Engineer: A tryptophan sits on a loop at this site on our target, a bacterial glyoxylase-like metal-dependent hydrolase of beta-lactamase superfamily II.

The target sequence is: MQYLDDDIVNLRRPDGSEAQYYWGDGCNVLSEPEGKKEVEIVGLRGVVDRGFIDGRARLRSDALLRLSMVDVQQGDGLIIETPSGKVIFIDGGDNQLFARHANARFPKTSDDDPLIVDLILITHGDADHFDGLTELRKSETDTRPQKRIFVARSGFFTMAS

The starting minibinder, 65 residues long, is: MIDIIIDHTQDDEYLTVPVRAGGRTVRRRYRKSDPLFSITVPDDDDGSFITITIPLDFLLLLLLS

Structure prediction before any mutation:
């Protein structure tokens, strides 16, 4: 497993369509045809894309930390992915927007393959910081109430703001 | 959604964080000995600015996790 070490890397798929990937995105090099690298782009839940990038694209062996701030209109939520692939949620806002972003970031969860959330930290007792976490069990594409998106390993909260 | 990538591996005293400015990425350094990690970034979706502040000891624990 390697990681992109350029700011923006363009990926061209075999059908001619293109996508952009960024510093810290995981990747496996499959082959190095003339002037190119054939790669898989790899997220925490597996391969997310395949195609060709510039053969001069820089790669690194060390994983990085990703901190994603989810703007949920009222209150904020953070998603942290550690270098070893642990997932941490901090707050979750007041509505379903946090769950929508988490589903987009970590797709294809199921009861047999849930997202493991290693820590949920709630920084306030106020609803606008954690009500959105209750939406994590509801997928936008699944109306069944027991569909699991994640399994938390531990959680705690503080009353300090 | 705003994504921030933090690299703790290049220097014992500093974190490295890419920040986009004017279509280019500038890699900024933040001191590991400070009490807080604080960064203000533009929100690409609406042109506003968002500030994220985290206790640096907590962030360093996460970077080693």
């Amino acid at each position: 497993m390697q990681y992109l070490d350029d700011d923006i890397v363009n990926l061209r798929r075999p059908d001619g369509s293109e996508a952009q990937y960024y510093w810290g995105d995981g990747c496996n090099v499959l082959s190095e045809p003339e002037g190119k690298k054939e790669v898989e782009i790899v997220g925490l839940r597996g391969v997310v894309d395949r195609g060709f990038i510039d053969g001069r694209a820089r790669l690194r062996s060390d994983a990085l930390l990703r901190l994603s701030m989810v703007d949920v209109q009222q209150g904020d939520g953070l998603i942290i992915e550690t270098p070893s692939g642990k997932v941490i949620f901090i707050d979750g806002g007041d509505n379903q927007l946090f769950a929508r972003h988490a589903n987009a970031r970590f797709p294809k969860t199921s009861d047999d393959d849930p997202l493991i959330v290693d820590l949920i930290l709630i920084t306030h007792g106020d609803a606008d910081h954690f009500d959105g976490l209750t939406e994590l069990r509801k997928s936008e594409t699944d109306t069944r109430p027991q569909k699991r998106i994640f399994v938390a390993r531990s959680g705690f909260f503080t009353m300090a703001s | 959604m705003i994504d921030i990538i933090i690299d703790h591996t290049q220097d014992d005293e500093y974190l490295t964080v890419p920040v986009r400015a004017g279509g280019r990425t500038v890699r900024r350094r933040y001191r590991k000995s400070d009490p807080l990690f604080s960064i203000t970034v533009p929100d690409d979706d609406d042109g506003s600015f968002i500030t994220i502040t985290i206790p640096l000891d907590f962030l360093l624990l996460l970077l080693l996790s």

How do they meet?

Analyst: All structures and binding outcomes here are model predictions, with nothing measured. The binder's first strand pairs backbone to backbone with target Leu65, Leu67 and Met69. Its second and third strands reach that tryptophan, Trp23, while its fifth strand and helix cover hydrophobic target side chains.

Engineer: What does I5L/I50V do to the binder?

Analyst: It is predicted to bind better and becomes the reference, the design we build on. On the first strand, Leu5 keeps target Leu64 and Arg66 but loses Trp23. On the fifth, the smaller Val50 still meets target Met69. Both stay hydrophobic, so the fit may simply be more comfortable, though neither mutation can be credited alone.

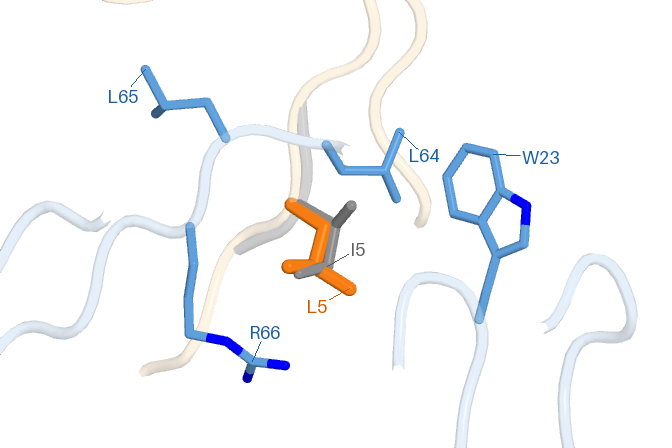
Binder I5L is shown with the old side chain gray, the new one orange, and target Trp23, Leu64, Leu65 and Arg66 blue. Dashes in these pictures mark polar contacts in a single prediction; only those that persist from model to model count as bonds in the text.

Engineer: What about L63D, in the helix?

Analyst: That is a large predicted loss. Binder Leu63 rests against target Leu65, whereas aspartate touches target Pro83 and hydrogen-bonds to the Ser84 backbone. That bond probably cannot repay the cost of replacing hydrophobic contact with a charge.

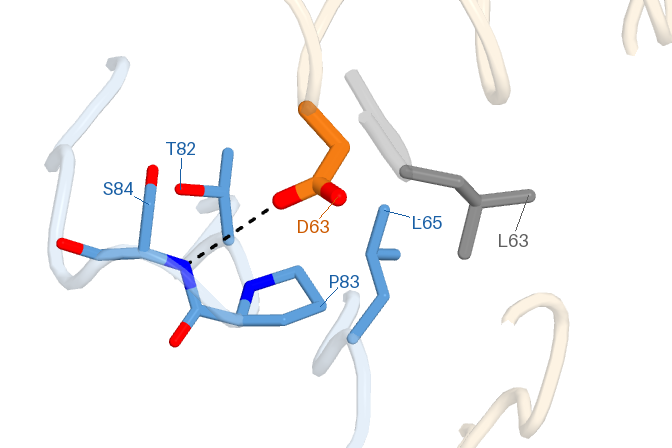
Binder L63D appears with target Leu65, Thr82, Pro83 and Ser84.

Engineer: And D3W/T25W, on the first and third strands?

Analyst: The variant is predicted to bind much more weakly. Binder Asp3 has a salt bridge to target Arg66 and a hydrogen bond to Ser68; tryptophan trades these for contact with target Ser68 and Arg105. Binder position 25 touches target Asp7 either way. The lost charge pair is a plausible cause, as is added bulk at either position.

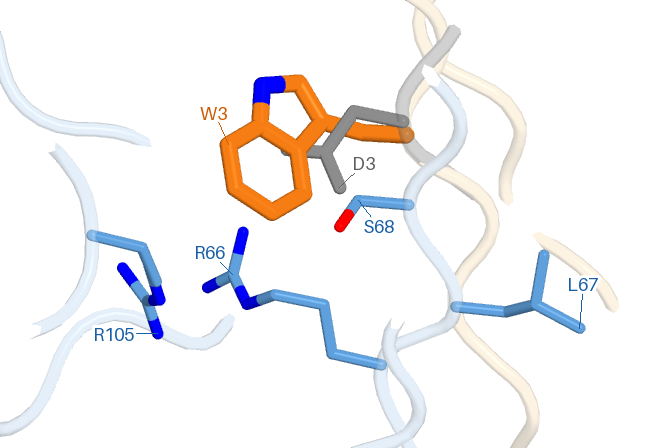
Binder D3W is drawn with target Arg66, Leu67, Ser68 and Arg105.

Engineer: How does I6E/I54D fare?

Analyst: It is far less likely to bind, by the model, which cannot place it reliably. In the reference, first-strand Ile6 touches target Leu65 and Leu67, and fifth-strand Ile54 also meets Leu67. Burying carboxylates against those leucines would presumably strip away their water without supplying polar partners.

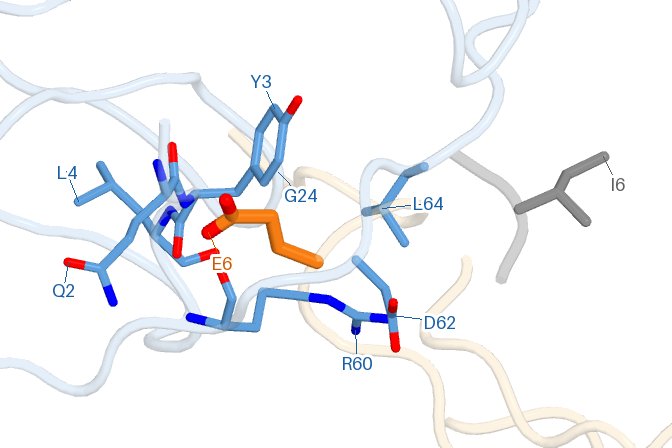
Binder I6E is overlaid on the earlier design's pose, with target residues including Arg60, Asp62 and Leu64.

Engineer: What happens with D7P/L63A?

Analyst: The pair is predicted to destabilize the complex greatly. On the first strand, Pro7 loses the aspartate's salt bridge to target Arg60 and only grazes Leu64. Binder Thr9 also loses its hydrogen bond to Arg60. In the helix, Ala63 still reaches target Leu65, with less surface to offer. Either mutation could be responsible.

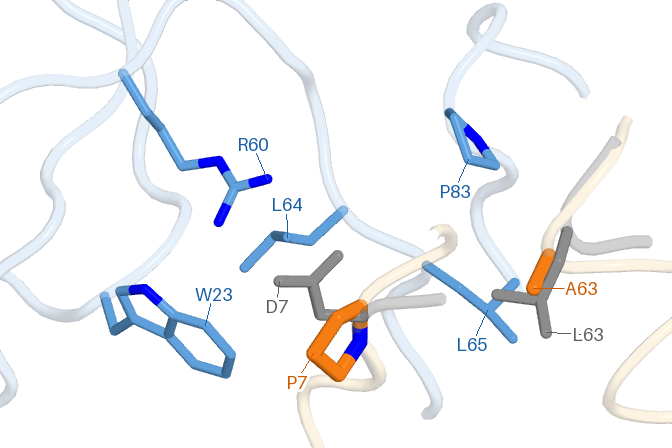
Binder D7P/L63A is shown with target Trp23, Arg60, Leu64, Leu65 and Pro83.

Engineer: And P18E, on the second strand?

Analyst: It is predicted to bind much more tightly and becomes the reference. Like proline, Glu18 lies against target Trp23, although it brings a negative charge near target Asp7. Binder Arg20 gains contact with target Tyr22, and binder Leu62 with target Leu65, while some hydrogen bonds disappear. These mixed contacts hardly explain so large a gain. Replacing proline restores a backbone NH, which may give a more regular strand.

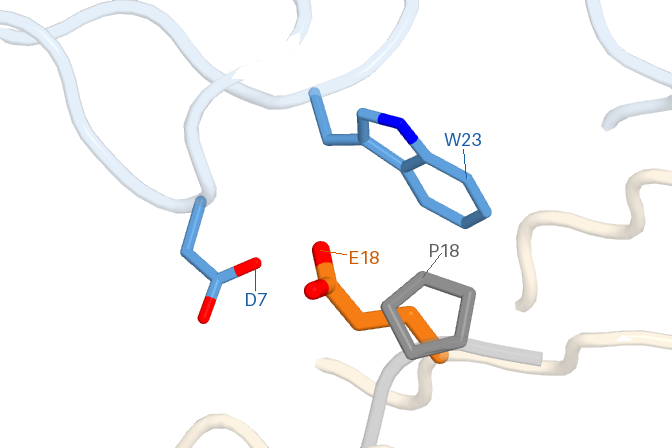
Binder P18E appears with target Asp7 and Trp23.

Engineer: What about T16E, on the same strand?

Analyst: Predicted binding is essentially unchanged, so the reference keeps Thr16. The threonine sits against target Trp23, while glutamate only brushes it, suggesting that this particular contact matters little.

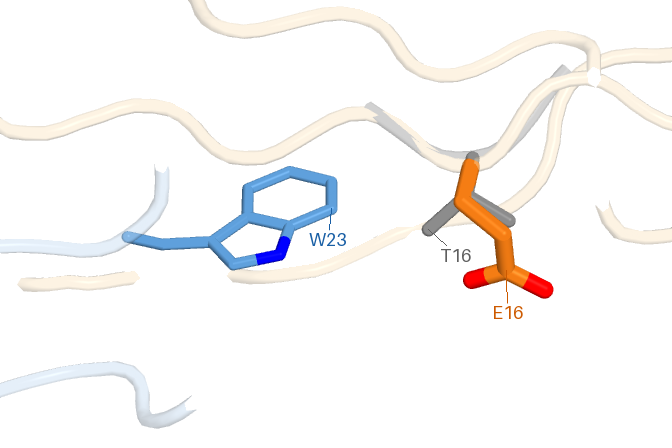
Binder T16E is drawn beside target Trp23.

Engineer: What does I52D do, on the fifth strand?

Analyst: It makes binding far less likely, by the model, and no dependable arrangement of the complex emerges. Binder Ile52 covers target Met69 in the reference. A short, charged side chain is probably a poor partner for methionine and may also unsettle the binder's fold.

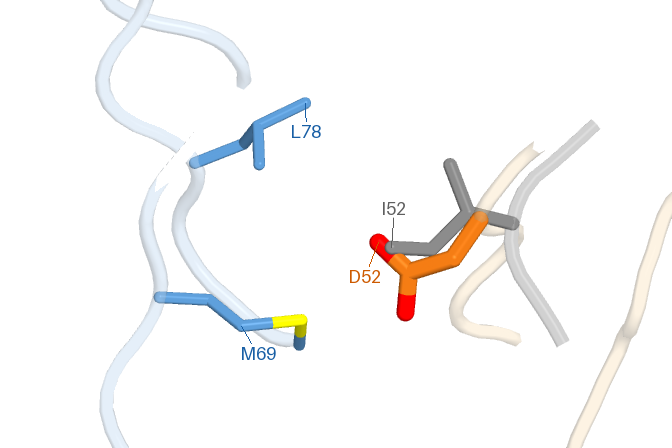
Binder I52D is overlaid on the earlier design's pose, with target Met69 and Leu78.

Engineer: And E18W/L63K?

Analyst: This variant is predicted to bind far worse, and its placement is too uncertain to read contacts from. It replaces the glutamate beside target Trp23 with a bulky ring, and the leucine beside target Leu65 with a charge. The latter echoes L63D, but the effects cannot be separated.

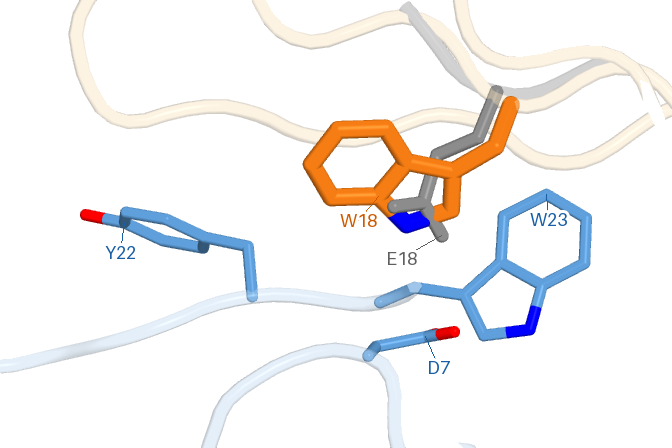
Binder E18W is shown with target Asp7, Tyr22 and Trp23.

Engineer: How does E18D compare?

Analyst: It is predicted to bind more weakly. Aspartate keeps the charge but is a methylene shorter and scarcely reaches target Trp23. Binder Thr16 also leaves that ring, and binder Thr9 loses target Arg60. A new salt bridge from binder Arg20 to target Asp7 does not compensate. Reach seems to matter at position 18, beyond simply removing proline.

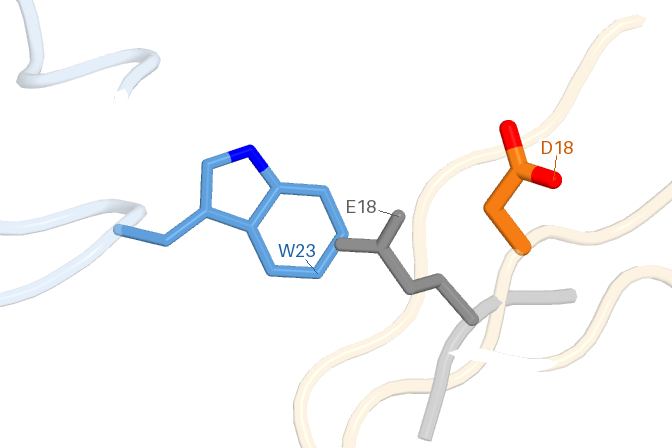
Binder E18D appears beside target Trp23, with the old binder laid onto the new pose.

Engineer: What about D7E?

Analyst: The predicted loss is large. Binder Glu7 keeps the salt bridge to target Arg60 and the contact with Leu64, but loses Trp23. Binder Thr9's bond to Arg60 goes too. Charge alone appears insufficient; the shorter aspartate probably fits this corner better.

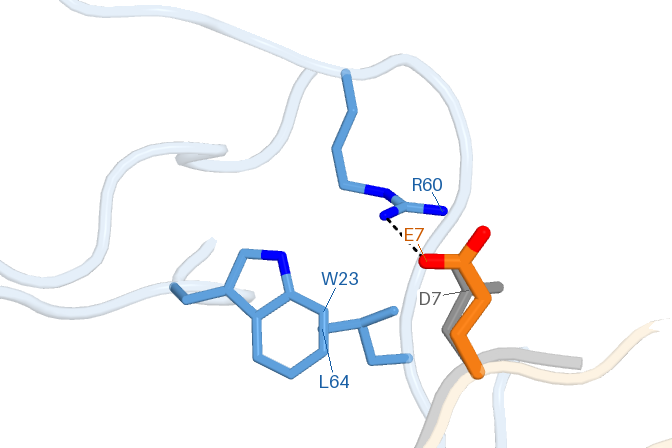
Binder D7E is drawn with target Trp23, Arg60 and Leu64.

Engineer: What comes of I6P/R27K?

Analyst: It is predicted to destabilize the complex severely. Binder Pro6 loses the backbone bond to target Leu65 and instead meets target Ala63, Leu64 and Pro83. The strand slips, with binder Ile2 pairing to target Leu67 in place of Met69. On the third strand, Lys27 keeps neither arginine's salt bridge to target Asp7 nor its contact with Trp23. Proline's missing NH could explain the slip, though both mutations may cost something.

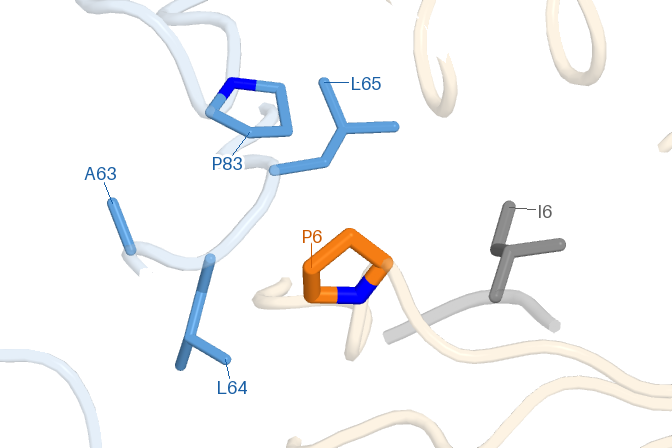
Binder I6P appears with target Ala63, Leu64, Leu65 and Pro83, with the old binder laid onto the new pose.

Engineer: And L5I/I6R?

Analyst: That variant is predicted to bind much more weakly. The binder shifts, and its backbone pairing with target Leu65, Leu67 and Met69 is lost. Binder Ile5 keeps target Trp23 and Leu64 but exchanges Arg66 for Arg60, which binder Arg6 only skims. Since the starting design pairs normally with Ile5, the charge at hydrophobic position 6 is the likelier cause, though it is not isolated.

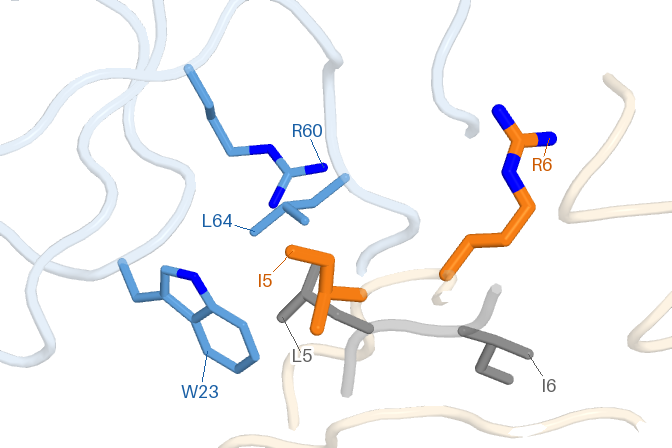
Binder L5I/I6R is shown with target Trp23, Arg60 and Leu64, with the old binder laid onto the new pose.

Engineer: What about Q10E, in the loop after the first strand?

Analyst: It is predicted to bind worse. Binder Gln10 has only a glancing contact with target Arg60. Glutamate might be expected to pair with that arginine, yet it finds no lasting partner, and binder Thr9 loses its bond there. The effect may be indirect, through the loop's shape.

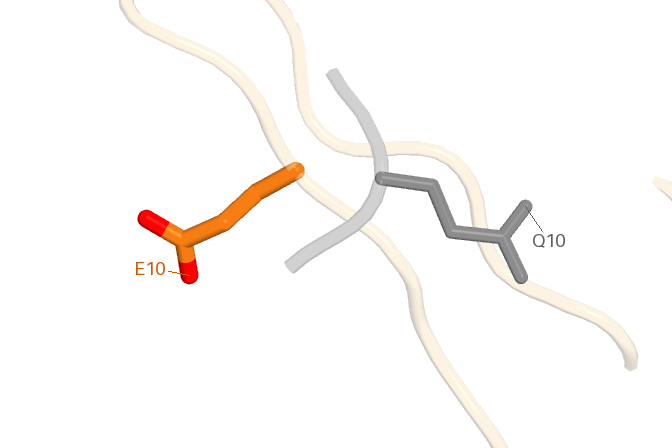
Binder Q10E is shown with the old binder laid onto the new pose and no target residue near enough to draw.

Engineer: How does D3Y fare?

Analyst: It gives a predicted loss. Binder Tyr3 hydrogen-bonds to target Arg66 where aspartate makes a salt bridge. A neutral partner probably suits that arginine less well, which is consistent with D3W/T25W.

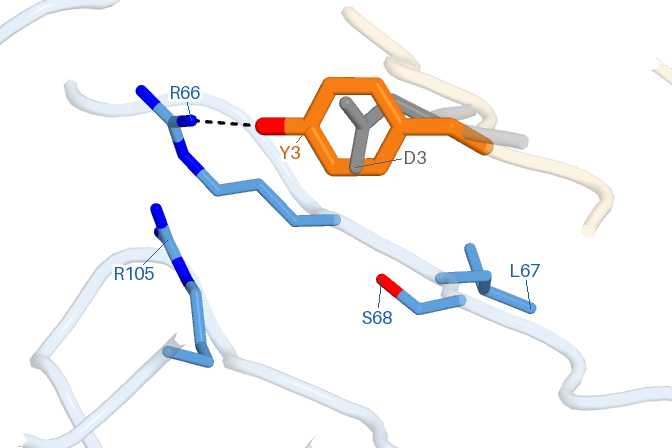
Binder D3Y appears with target Arg66, Leu67, Ser68 and Arg105.

Engineer: And E18R/L63I?

Analyst: It is predicted to bind far worse. Binder Arg18 stays against target Trp23 and gains a salt bridge to target Asp5, but approaches the positive Arg60. Binder Ile63 still touches target Leu65. Charge repulsion or a beta-branched residue in the helix could each contribute.

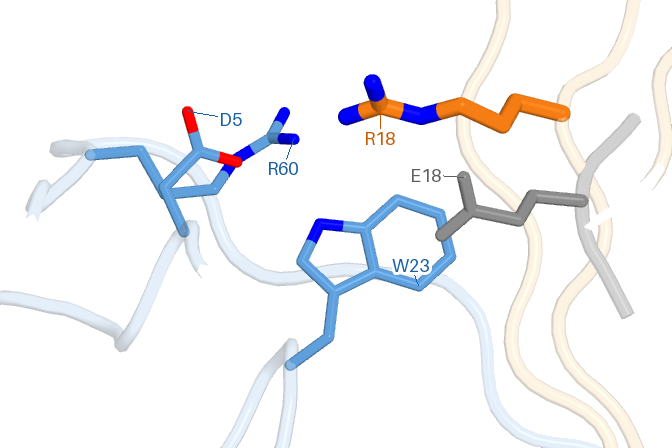
Binder E18R is drawn with target Asp5, Trp23 and Arg60, with the old binder laid onto the new pose.

Engineer: Which design comes out best?

Analyst: The one carrying I5L/P18E/I50V. It is predicted to bind far better than the start, with a confidently modelled interface.

Its sequence is: MIDILIDHTQDDEYLTVEVRAGGRTVRRRYRKSDPLFSITVPDDDDGSFVTITIPLDFLLLLLLS

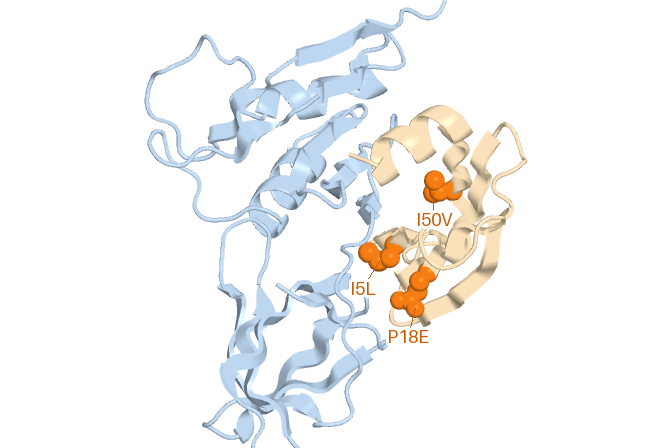
The final complex shows the target in pale blue and the binder in pale orange, with the I5L/P18E/I50V side chains as orange spheres.

Engineer: So what does this target want from a binder?

Analyst: The predictions favor a strand whose Ile2, Ile4 and Ile6 pair with the backbone of target Met69, Leu67 and Leu65. Around it they favor hydrophobic side chains: binder Leu5 against target Trp23 and Leu64, binder Val50 and Ile52 over target Met69, and binder Ile6, Leu62 and Leu63 against target Leu65.

Aspartates at binder positions 3 and 7 suit target Arg66 and Arg60, with binder Thr9 also bonding to Arg60 and neutral glutamine preferred over glutamate at 10. Target Trp23 is flanked by binder Glu18 and Arg27, the latter also pairing with target Asp7.

The predictions argue against proline in the first two strands and charges on the hydrophobic patch. They also discourage treating the acids as interchangeable: binder position 7 does better with the short aspartate, and position 18 with the longer glutamate.